# An antibody Fv against a Providencia helix-turn-helix protein

Target, a helix-turn-helix protein from Providencia: MMKNREINIRFGMYVQYMRKHKGISGAEFARRLNVSQQQVSRYEKGVTTVNLLMMEKIINALELRWDEFIHQIIYAESPSWLRVRSRTVERKIPMNNQH

Starting Fv, with its heavy (HC) and light (LC) chains each numbered sequentially: VH: QVQLVQSGPEVKKPGTSMKISCKASGFDFEFYVVQWVRQARGQRLEWIGWINAYFGKTNYAQKFQERVTITRDMSTSTAYMELSSLRSEDTAVYYCAARDMFPLSKDYWGQGTLVTVSS VL: DIQMTQSPSSLSASVGDRVTITCRASQSIRSYLNWYQQKPGRAPKLLIYAASRLGSGVPSRFSGSGSGTDFTLTISSLQPEDFATYYCQQIYGDTYTFGQGTKLEIK

In silico complex, binder last:
Amino acid sequence: MMKNREINIRFGMYVQYMRKHKGISGAEFARRLNVSQQQVSRYEKGVTTVNLLMMEKIINALELRWDEFIHQIIYAESPSWLRVRSRTVERKIPMNNQH
Amino acid sequence: QVQLVQSGPEVKKPGTSMKISCKASGFDFEFYVVQWVRQARGQRLEWIGWINAYFGKTNYAQKFQERVTITRDMSTSTAYMELSSLRSEDTAVYYCAARDMFPLSKDYWGQGTLVTVSS
Amino acid sequence: DIQMTQSPSSLSASVGDRVTITCRASQSIRSYLNWYQQKPGRAPKLLIYAASRLGSGVPSRFSGSGSGTDFTLTISSLQPEDFATYYCQQIYGDTYTFGQGTKLEIK
């Protein structure tokens, strides 16, 4: 049910982390995107689903690399401590598959 | 300045509980995983558990699963570890350590808290 | 829990020696492996993260290699201040696991 929301939360968290790591204020980021600071907050909290056009604007505004974004958010197999929720039926599910 | 400051030493009787605080300053606590690690005198490092500060999710080593609770308070940037049903074998120095979630080499350790469990 | 087996348990070497410590995981942890240095009475200090990346302020004589299950920490030219206990730690699984440690003593 909440699978789609989880990717929005991870994306928002990654965006907020990268913005702060690069020393960009929420106000400056909002200015680069031509949106309100409240809208930046919504993106960063994962409350608003981001379409492809807005995703591109965000990546460009923070000068992020597309390959890094795809690896961190789309393709990267995350360790357990990055996942939003615990599975109630994961008693034998291999959470730590990699390769 | 970046630091993790732990609560002071404790002397406890067997069967009681202890709770250690770990206050973060100088970094954005919400993007960190806090782990708890202990070390008895002359012994190896022993991992207890972690808490993801952003989500509040925890996992514990199997050995401690029934006795440990790790929590955090986002408003004070503080993590807590509580260990119940204390035994003399729980005498150790307890550390908290924070690592950023998107691995950029940040790894901060508290000063350690000596907990002594004796009759 | 993912088991981490560290070898050797202790090691004696002279200043200037090349030192190698290994760590083996019971299942793949990809590159989610840290190396720590600990001196008596002190908290551990991160040396290597992501299997091969040097921690902040760590001298370049320290290096890490490996992925999957087999990992190596190398000190290319041992210095007197390197006298310590070394631990690997995996941070991939649901729980974290330290190796048992390697005590490095200088002859």
């Amino acid at each position: 049910m909440m699978k789609n929301r989880e990717i929005n939360i991870r994306f928002g968290m990654y965006v907020q982390y990268m913005r702060k790591h690069k020393g960009i204020s929420g106000a400056e980021f909002a200015r680069r995107l031509n949106v309100s600071q409240q809208q930046v907050s919504r993106y960063e909290k994962g409350v608003t689903t981001v379409n492809l056009l807005m995703m591109e604007k965000i990546i460009n505004a923070l000068e992020l690399r597309w390959d890094e974004f795809i690896h961190q958010i789309i393709y990267a197999e995350s360790p357990s401590w990055l996942r939003v929720r615990s599975r109630t039926v994961e008693r034998k599910i291999p959470m730590n598959n990699q390769h | 300045q970046v630091q993790l400051v732990q609560s002071g030493p404790e002397v406890k009787k067997p069967g009681t509980s202890m709770k250690i605080s770990c206050k973060a300053s100088g970094f954005d606590f919400e993007f960190y995983v806090v782990q708890w690690v202990r070390q008895a005198r002359g012994q190896r490092l022993e991992w207890i558990g972690w808490i993801n500060a952003y989500f509040g999710k925890t996992n514990y080593a199997q050995k401690f699963q029934e006795r440990v609770t790790i929590t955090r308070d986002m408003s004070t940037s503080t993590a807590y570890m509580e260990l119940s049903s204390l035994r003399s074998e729980d005498t150790a120095v307890y550390y908290c350590a924070a690592r950023d979630m998107f691995p950029l080499s940040k790894d901060y350790w508290g000063q350690g808290t000596l907990v002594t469990v004796s009759s | 829990d993912i088991q981490m087996t560290q070898s050797p348990s202790s090691l004696s070497a002279s200043v200037g020696d090349r030192v190698t410590i290994t760590c083996r995981a019971s299942q793949s942890i990809r590159s989610y492996l840290n190396w720590y240095q600990q001196k008596p009475g002190r908290a551990p200090k991160l040396l290597i993260y992501a299997a091969s990346r040097l921690g902040s302020g760590v001298p370049s004589r320290f290096s890490g290699s490996g992925s999957g299950t087999d990992f190596t920490l190398t000190i290319s030219s041992l210095q007197p201040e390197d006298f310590a206990t070394y631990y690997c730690q995996q941070i991939y699984g649901d729980t974290y696991t330290f190796g048992q440690g390697t005590k490095l003593e200088i002859k």

Every structure and effect on binding here is a computed prediction, not a measurement.

## HC Met101→Phe and LC Tyr96→Leu

The variant with HC Met101→Phe and LC Tyr96→Leu should bind about as avidly as the starting design, which remains the baseline. HC Phe101 keeps the methionine's packing on target Met13 and Trp81 and adds Leu82. LC Leu96 trades a hydrogen bond to Trp81 for nonpolar contact. Gains and losses may cancel.

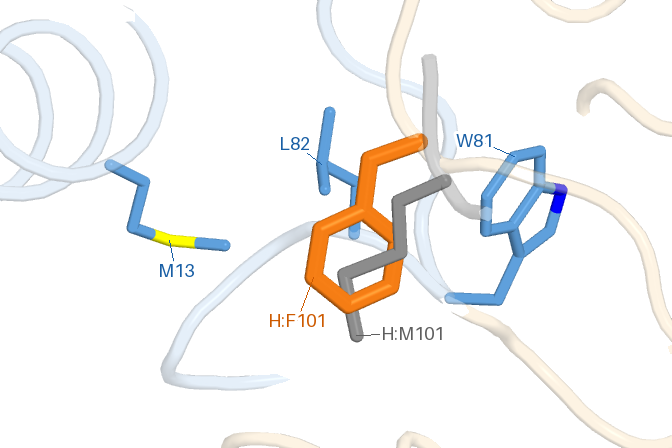
HC Met101→Phe beside target Met13, Trp81 and Leu82, with the old side chain gray, the new one orange and target residues blue. The close-ups each come from a single predicted structure, whose polar contacts are dashed; the description keeps to bonds found in a majority of the models.

## HC Phe102→Leu and LC Tyr32→Val

With HC Phe102→Leu and LC Tyr32→Val, predicted affinity falls sharply. In the baseline, the HC ring lies against target Met13, Tyr14 and Tyr17, and the LC ring against Pro79. Smaller aliphatic groups may cover these surfaces poorly, but the variant has no reliable pose to inspect.

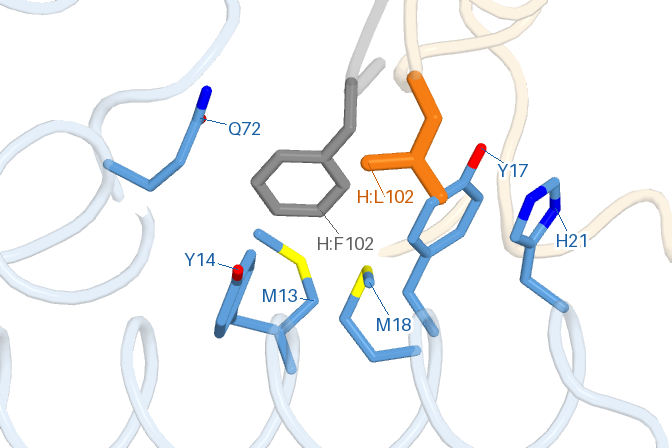
HC Phe102→Leu, overlaid on the baseline pose, near target Met13, Tyr14 and Tyr17.

## HC Phe55→Asp, HC Pro103→Ser and LC Tyr32→Phe

The complex bearing HC Phe55→Asp, HC Pro103→Ser and LC Tyr32→Phe is likely tighter, and this becomes the baseline. In CDR-H2, HC 55 leaves target Ile9, Met13 and Leu82 to contact Val84 and hydrogen-bond to the Arg85 backbone. LC Phe32 stays on Pro79 without needing a hydroxyl.

HC Ser103 only grazes target Tyr17, but HC Asp100 now packs there and the HC Phe102 backbone bonds to Gln72. Removing proline may let CDR-H3 settle, though no single change can be credited.

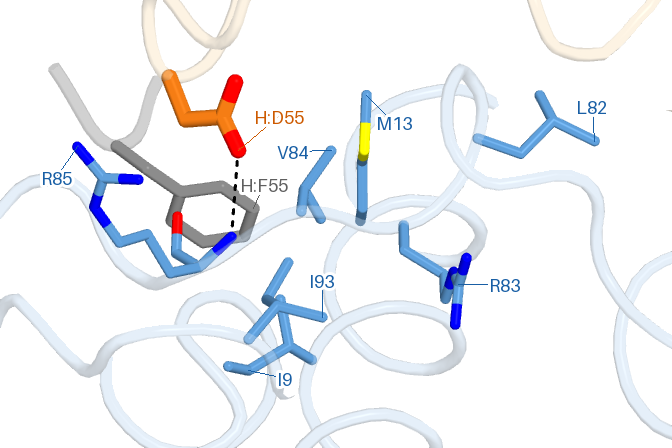
HC Phe55→Asp among target Ile9, Met13, Leu82, Val84 and Arg85.

## LC Arg30→Phe and LC Asp94→Asn

The variant with LC Arg30→Phe and LC Asp94→Asn should bind less avidly than the baseline. Neutralizing LC 94 removes its salt bridge to target Arg83 and its hydrogen bond to Ser80, while LC 30 loses a faint contact with Glu77. The pose shifts, perhaps because charge pairing helped position the light chain.

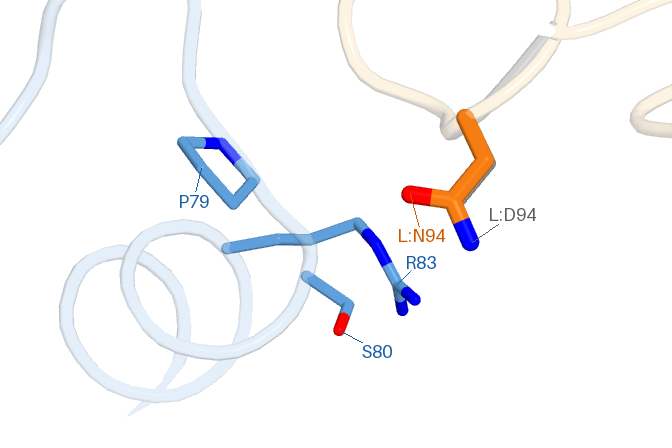
LC Asp94→Asn near target Ser80 and Arg83, with the old binder overlaid on the new pose.

## HC Phe31→Leu and HC Asp100→Ile

With HC Phe31→Leu and HC Asp100→Ile, computed affinity drops. The phenylalanine spans target Met13, Gln16 and Tyr17 along a helix, whereas leucine retains only Tyr17. Isoleucine cannot make the aspartate's hydrogen bond to Tyr17 and disengages. The binder shifts and finds other contacts, which apparently do not compensate.

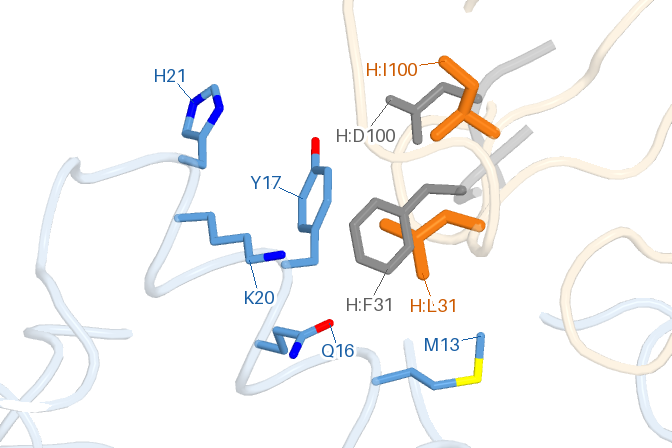
HC Phe31→Leu and HC Asp100→Ile near target Met13, Gln16 and Tyr17.

## HC Asp100→Tyr and LC Asp94→Ser

The complex bearing HC Asp100→Tyr and LC Asp94→Ser is likely far looser than the baseline's. Both changes remove an engaged carboxylate, one bonded to target Tyr17, the other to Ser80 and Arg83. Hydroxyls may be poor substitutes, although no convincing pose emerges to confirm this.

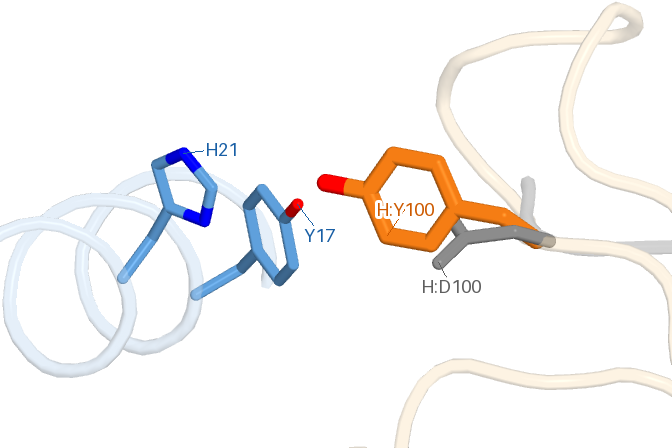
HC Asp100→Tyr near target Tyr17 and His21.

## HC Phe102→His and LC Tyr96→Phe

The variant with HC Phe102→His and LC Tyr96→Phe should bind much less avidly, and its placement is uncertain. Histidine puts a smaller, polar ring where phenylalanine packs on target Met13, Tyr14, Tyr17 and Gln72. That seems the likelier cause, since the LC change only removes a hydroxyl from a ring resting on Trp81.

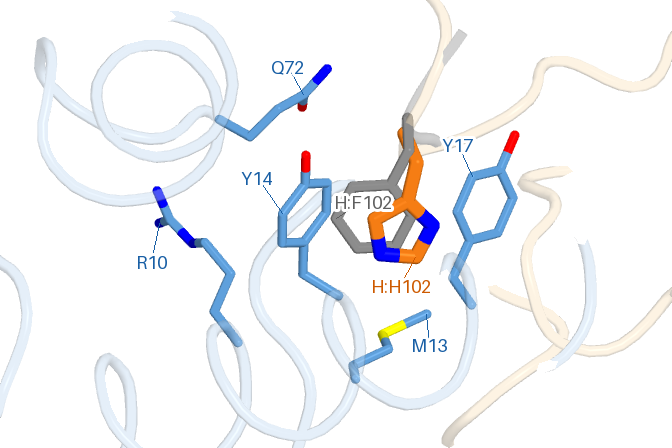
HC Phe102→His, overlaid on the baseline pose, near target Met13, Tyr14, Tyr17 and Gln72.

## HC Phe31→Ile and HC Tyr54→His

With HC Phe31→Ile and HC Tyr54→His, predicted affinity falls steeply. Both original rings contact target Met13, with HC Phe31 extending to Gln16 and Tyr17, and HC Tyr54 to Val84 and Arg87. Shrinking both probably uncovers this patch, but the variant's pose is too uncertain to tell.

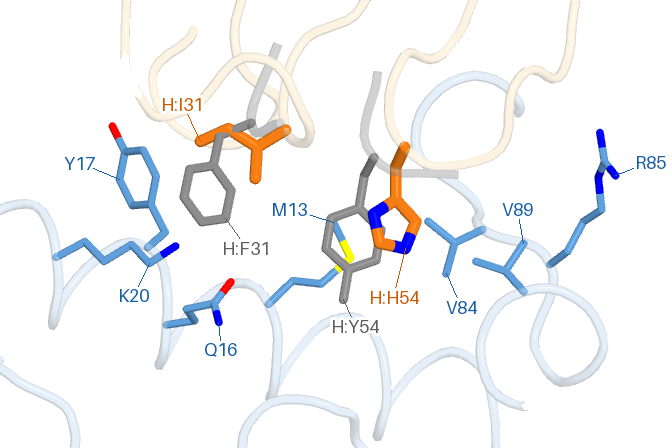
HC Phe31→Ile and HC Tyr54→His near target Met13, Gln16, Tyr17 and Val84.

## HC Phe31→Ala, HC Met101→Gly and LC Gly93→Asp

The complex bearing HC Phe31→Ala, HC Met101→Gly and LC Gly93→Asp is likely much looser. The HC changes strip away side chains that pack on the target's Met13 helix and on Leu82. The LC change adds bulk and charge where glycine skims Ser80 and Trp81. Any of these could hurt, and no dependable pose is found.

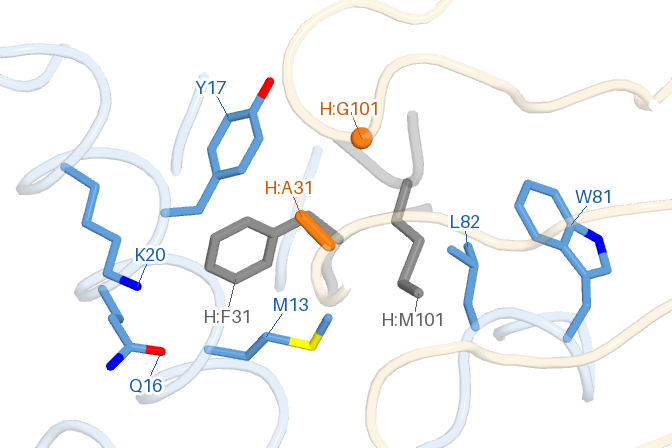
HC Phe31→Ala and HC Met101→Gly, overlaid on the baseline pose, near target Met13, Tyr17 and Leu82.

## LC Ile91→Val and LC Tyr96→Leu

The variant with LC Ile91→Val and LC Tyr96→Leu should bind more avidly and takes over as the baseline. Both smaller CDR-L3 residues still pack on target Trp81, and LC 91 keeps its backbone hydrogen bond to it. HC Asn52 switches from the Trp81 backbone to that of Arg83, and HC Phe102 reaches Arg10. Extra room around the indole may allow this reseating.

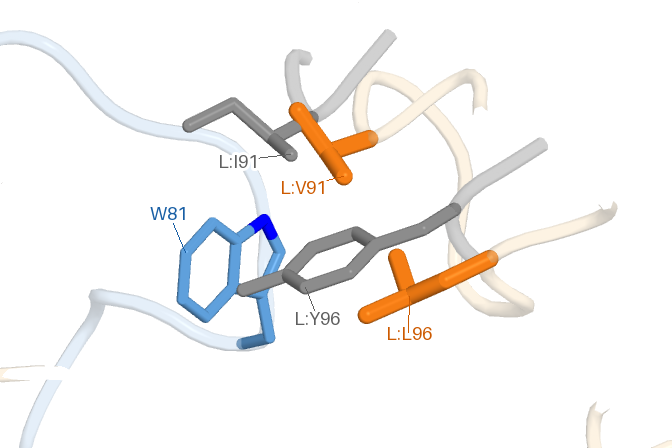
LC Ile91→Val and LC Tyr96→Leu around target Trp81.

## HC Val33→Ala and HC Met101→Phe

With HC Val33→Ala and HC Met101→Phe, computed affinity rises, and both changes enter the baseline. HC Ala33 still touches target Trp81, and HC Phe101 covers Met13, Leu82 and Val84 as methionine did. HC Gln35 now reaches Trp81 and HC Asn52 regains its backbone, although the HC Asp55 and LC Val91 hydrogen bonds lapse.

HC Phe101 with LC Leu96 brought no predicted gain earlier, so context may matter, perhaps including the space alanine frees.

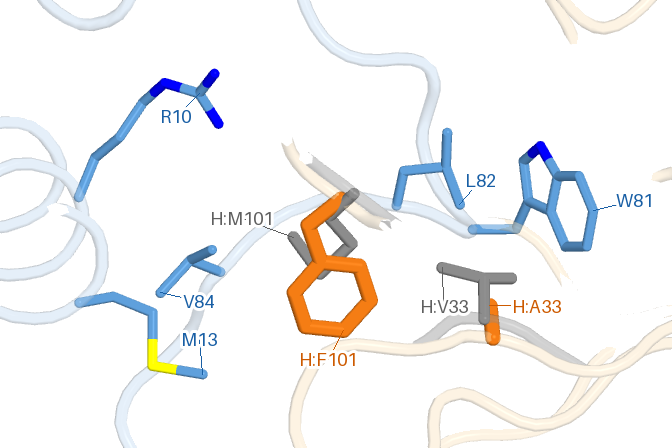
HC Val33→Ala and HC Met101→Phe near target Met13, Trp81, Leu82 and Val84.

## HC Gly56→Arg and HC Phe102→Met

The complex bearing HC Gly56→Arg and HC Phe102→Met is likely far looser than the baseline's. Methionine holds target Tyr14, Tyr17 and Gln72 but loses Arg10, Met13 and the backbone bond to Gln72, suggesting that a flexible chain fills this site poorly. HC 56 makes no lasting target contact before or after, though losing glycine could strain its loop.

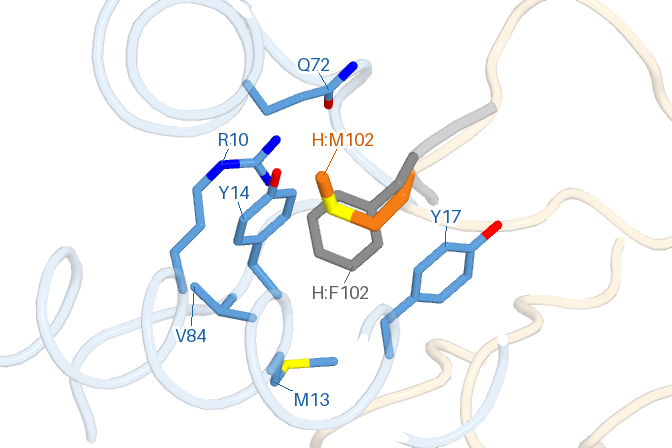
HC Phe102→Met among target Arg10, Met13, Tyr14, Tyr17 and Gln72.

## HC Asp55→Tyr and HC Phe102→Tyr

The variant with HC Asp55→Tyr and HC Phe102→Tyr should bind far less avidly. HC Tyr55 packs on target Ile9, Met13 and Val84, where aspartate only brushed Arg85 and Arg87. But the pose moves, and HC Tyr102, though it gains Leu82, loses Arg10, Met13 and the backbone bond to Gln72. Even an added hydroxyl may be unwelcome here, or the new ring at HC 55 may displace the binder.

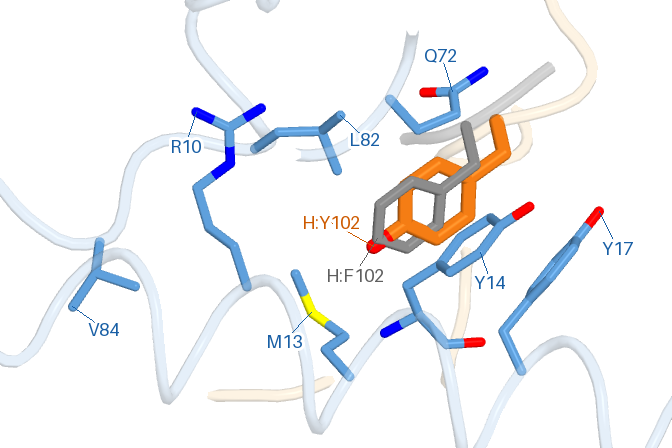
HC Phe102→Tyr among target Arg10, Met13, Tyr14, Tyr17, Gln72 and Leu82.

## HC Ala97→Ile and HC Arg99→Gly

With HC Ala97→Ile and HC Arg99→Gly, predicted affinity rises, giving a new baseline. At the base of CDR-H3, glycine surrenders most of arginine's packing on target Trp81 and Leu82, and isoleucine just reaches Trp81.

Elsewhere, HC Tyr54 gains target Ile9, HC Leu104 gains Pro79, and LC Val91 bonds backbone to backbone with Ser80. These contacts also appear with HC Gly56→Arg and HC Phe102→Met, so they cannot alone explain the gain. Removing a bulky charge beside nonpolar residues may help.

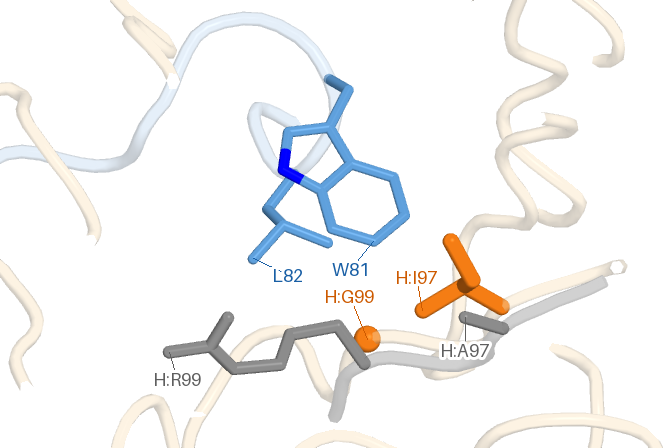
HC Ala97→Ile and HC Arg99→Gly near target Trp81 and Leu82.

## HC Gly99→Trp and HC Leu104→Val

The complex bearing HC Gly99→Trp and HC Leu104→Val is likely much looser. The new indole packs on target Trp81, but the shorter HC Val104 lets go of Pro79, and LC Val91 loses its hydrogen bonding to Ser80. Refilling the space at HC 99 may push this target loop out of position.

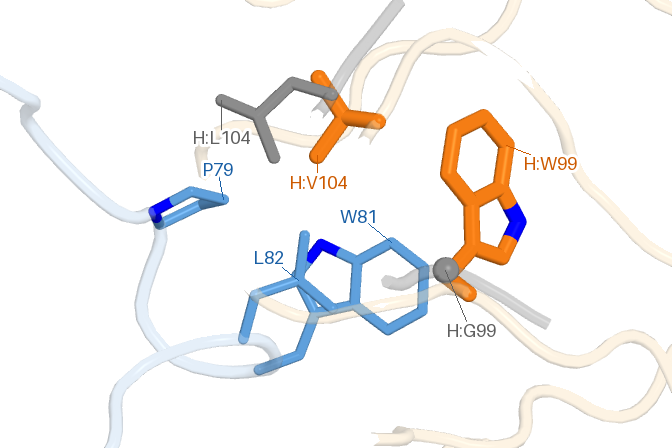
HC Gly99→Trp and HC Leu104→Val near target Pro79, Trp81 and Leu82.

## HC Asp28→Trp, HC Phe102→Glu and HC Ser103→Ile

The variant with HC Asp28→Trp, HC Phe102→Glu and HC Ser103→Ile should bind much less avidly than the baseline. Tryptophan exchanges a salt bridge to target Lys20 for packing on Lys20 and His21. Glutamate keeps only Tyr14 and Tyr17, placing a charge in a site that seems to prefer a nonpolar ring. HC 103 remains marginal beside Tyr17.

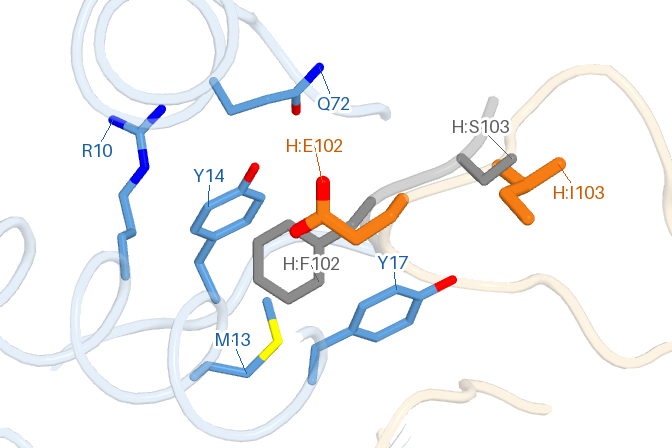
HC Phe102→Glu and HC Ser103→Ile near target Arg10, Met13, Tyr14, Tyr17 and Gln72.

## The final design and what the target wants

The best design has a confidently modelled interface and is predicted to bind far better than the start. It carries HC Val33→Ala, Phe55→Asp, Ala97→Ile, Arg99→Gly, Met101→Phe and Pro103→Ser, with LC Tyr32→Phe, Ile91→Val and Tyr96→Leu.

Final sequence: VH: QVQLVQSGPEVKKPGTSMKISCKASGFDFEFYAVQWVRQARGQRLEWIGWINAYDGKTNYAQKFQERVTITRDMSTSTAYMELSSLRSEDTAVYYCIAGDFFSLSKDYWGQGTLVTVSS VL: DIQMTQSPSSLSASVGDRVTITCRASQSIRSFLNWYQQKPGRAPKLLIYAASRLGSGVPSRFSGSGSGTDFTLTISSLQPEDFATYYCQQVYGDTLTFGQGTKLEIK

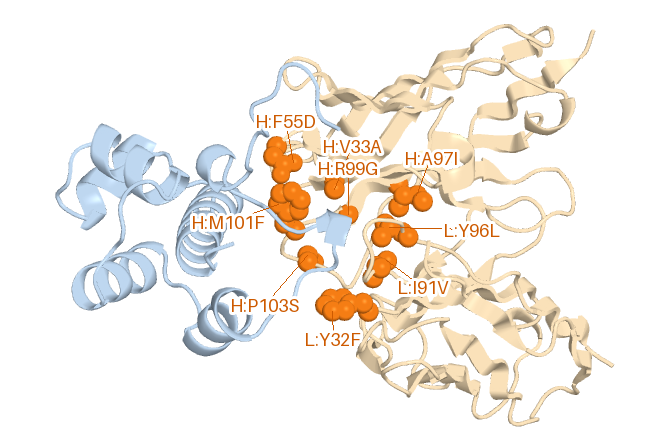
The final complex, with the target pale blue, the binder pale orange and side chains differing from the start as orange spheres.

The predictions favor aromatic cover around target Met13 and Tyr17, from HC Phe31, Tyr54, Phe101 and especially Phe102. Every variant replacing HC Phe102 fares far worse, although each also carries other changes.

Target Trp81 appears to want nonpolar contact with room to spare. HC Trp50 packs on it alongside the trimmed HC Ala33 and LC Leu96, with HC Gly99 leaving space. HC Leu104, LC Phe32 and LC Val91 hold Pro79, while HC Asn52 and the CDR-L3 backbone hydrogen-bond to the same target loop.

Around these patches, the models favor keeping polar partners: HC Asp100 for target Tyr17, HC Asp28 for Lys20 and LC Arg30 for Glu77. LC Asp94 also seems worth retaining, although its Arg83 salt bridge is not among the final contacts. The predictions argue against shrinking the rings on the target helix, adding polarity at HC 102 and crowding Trp81.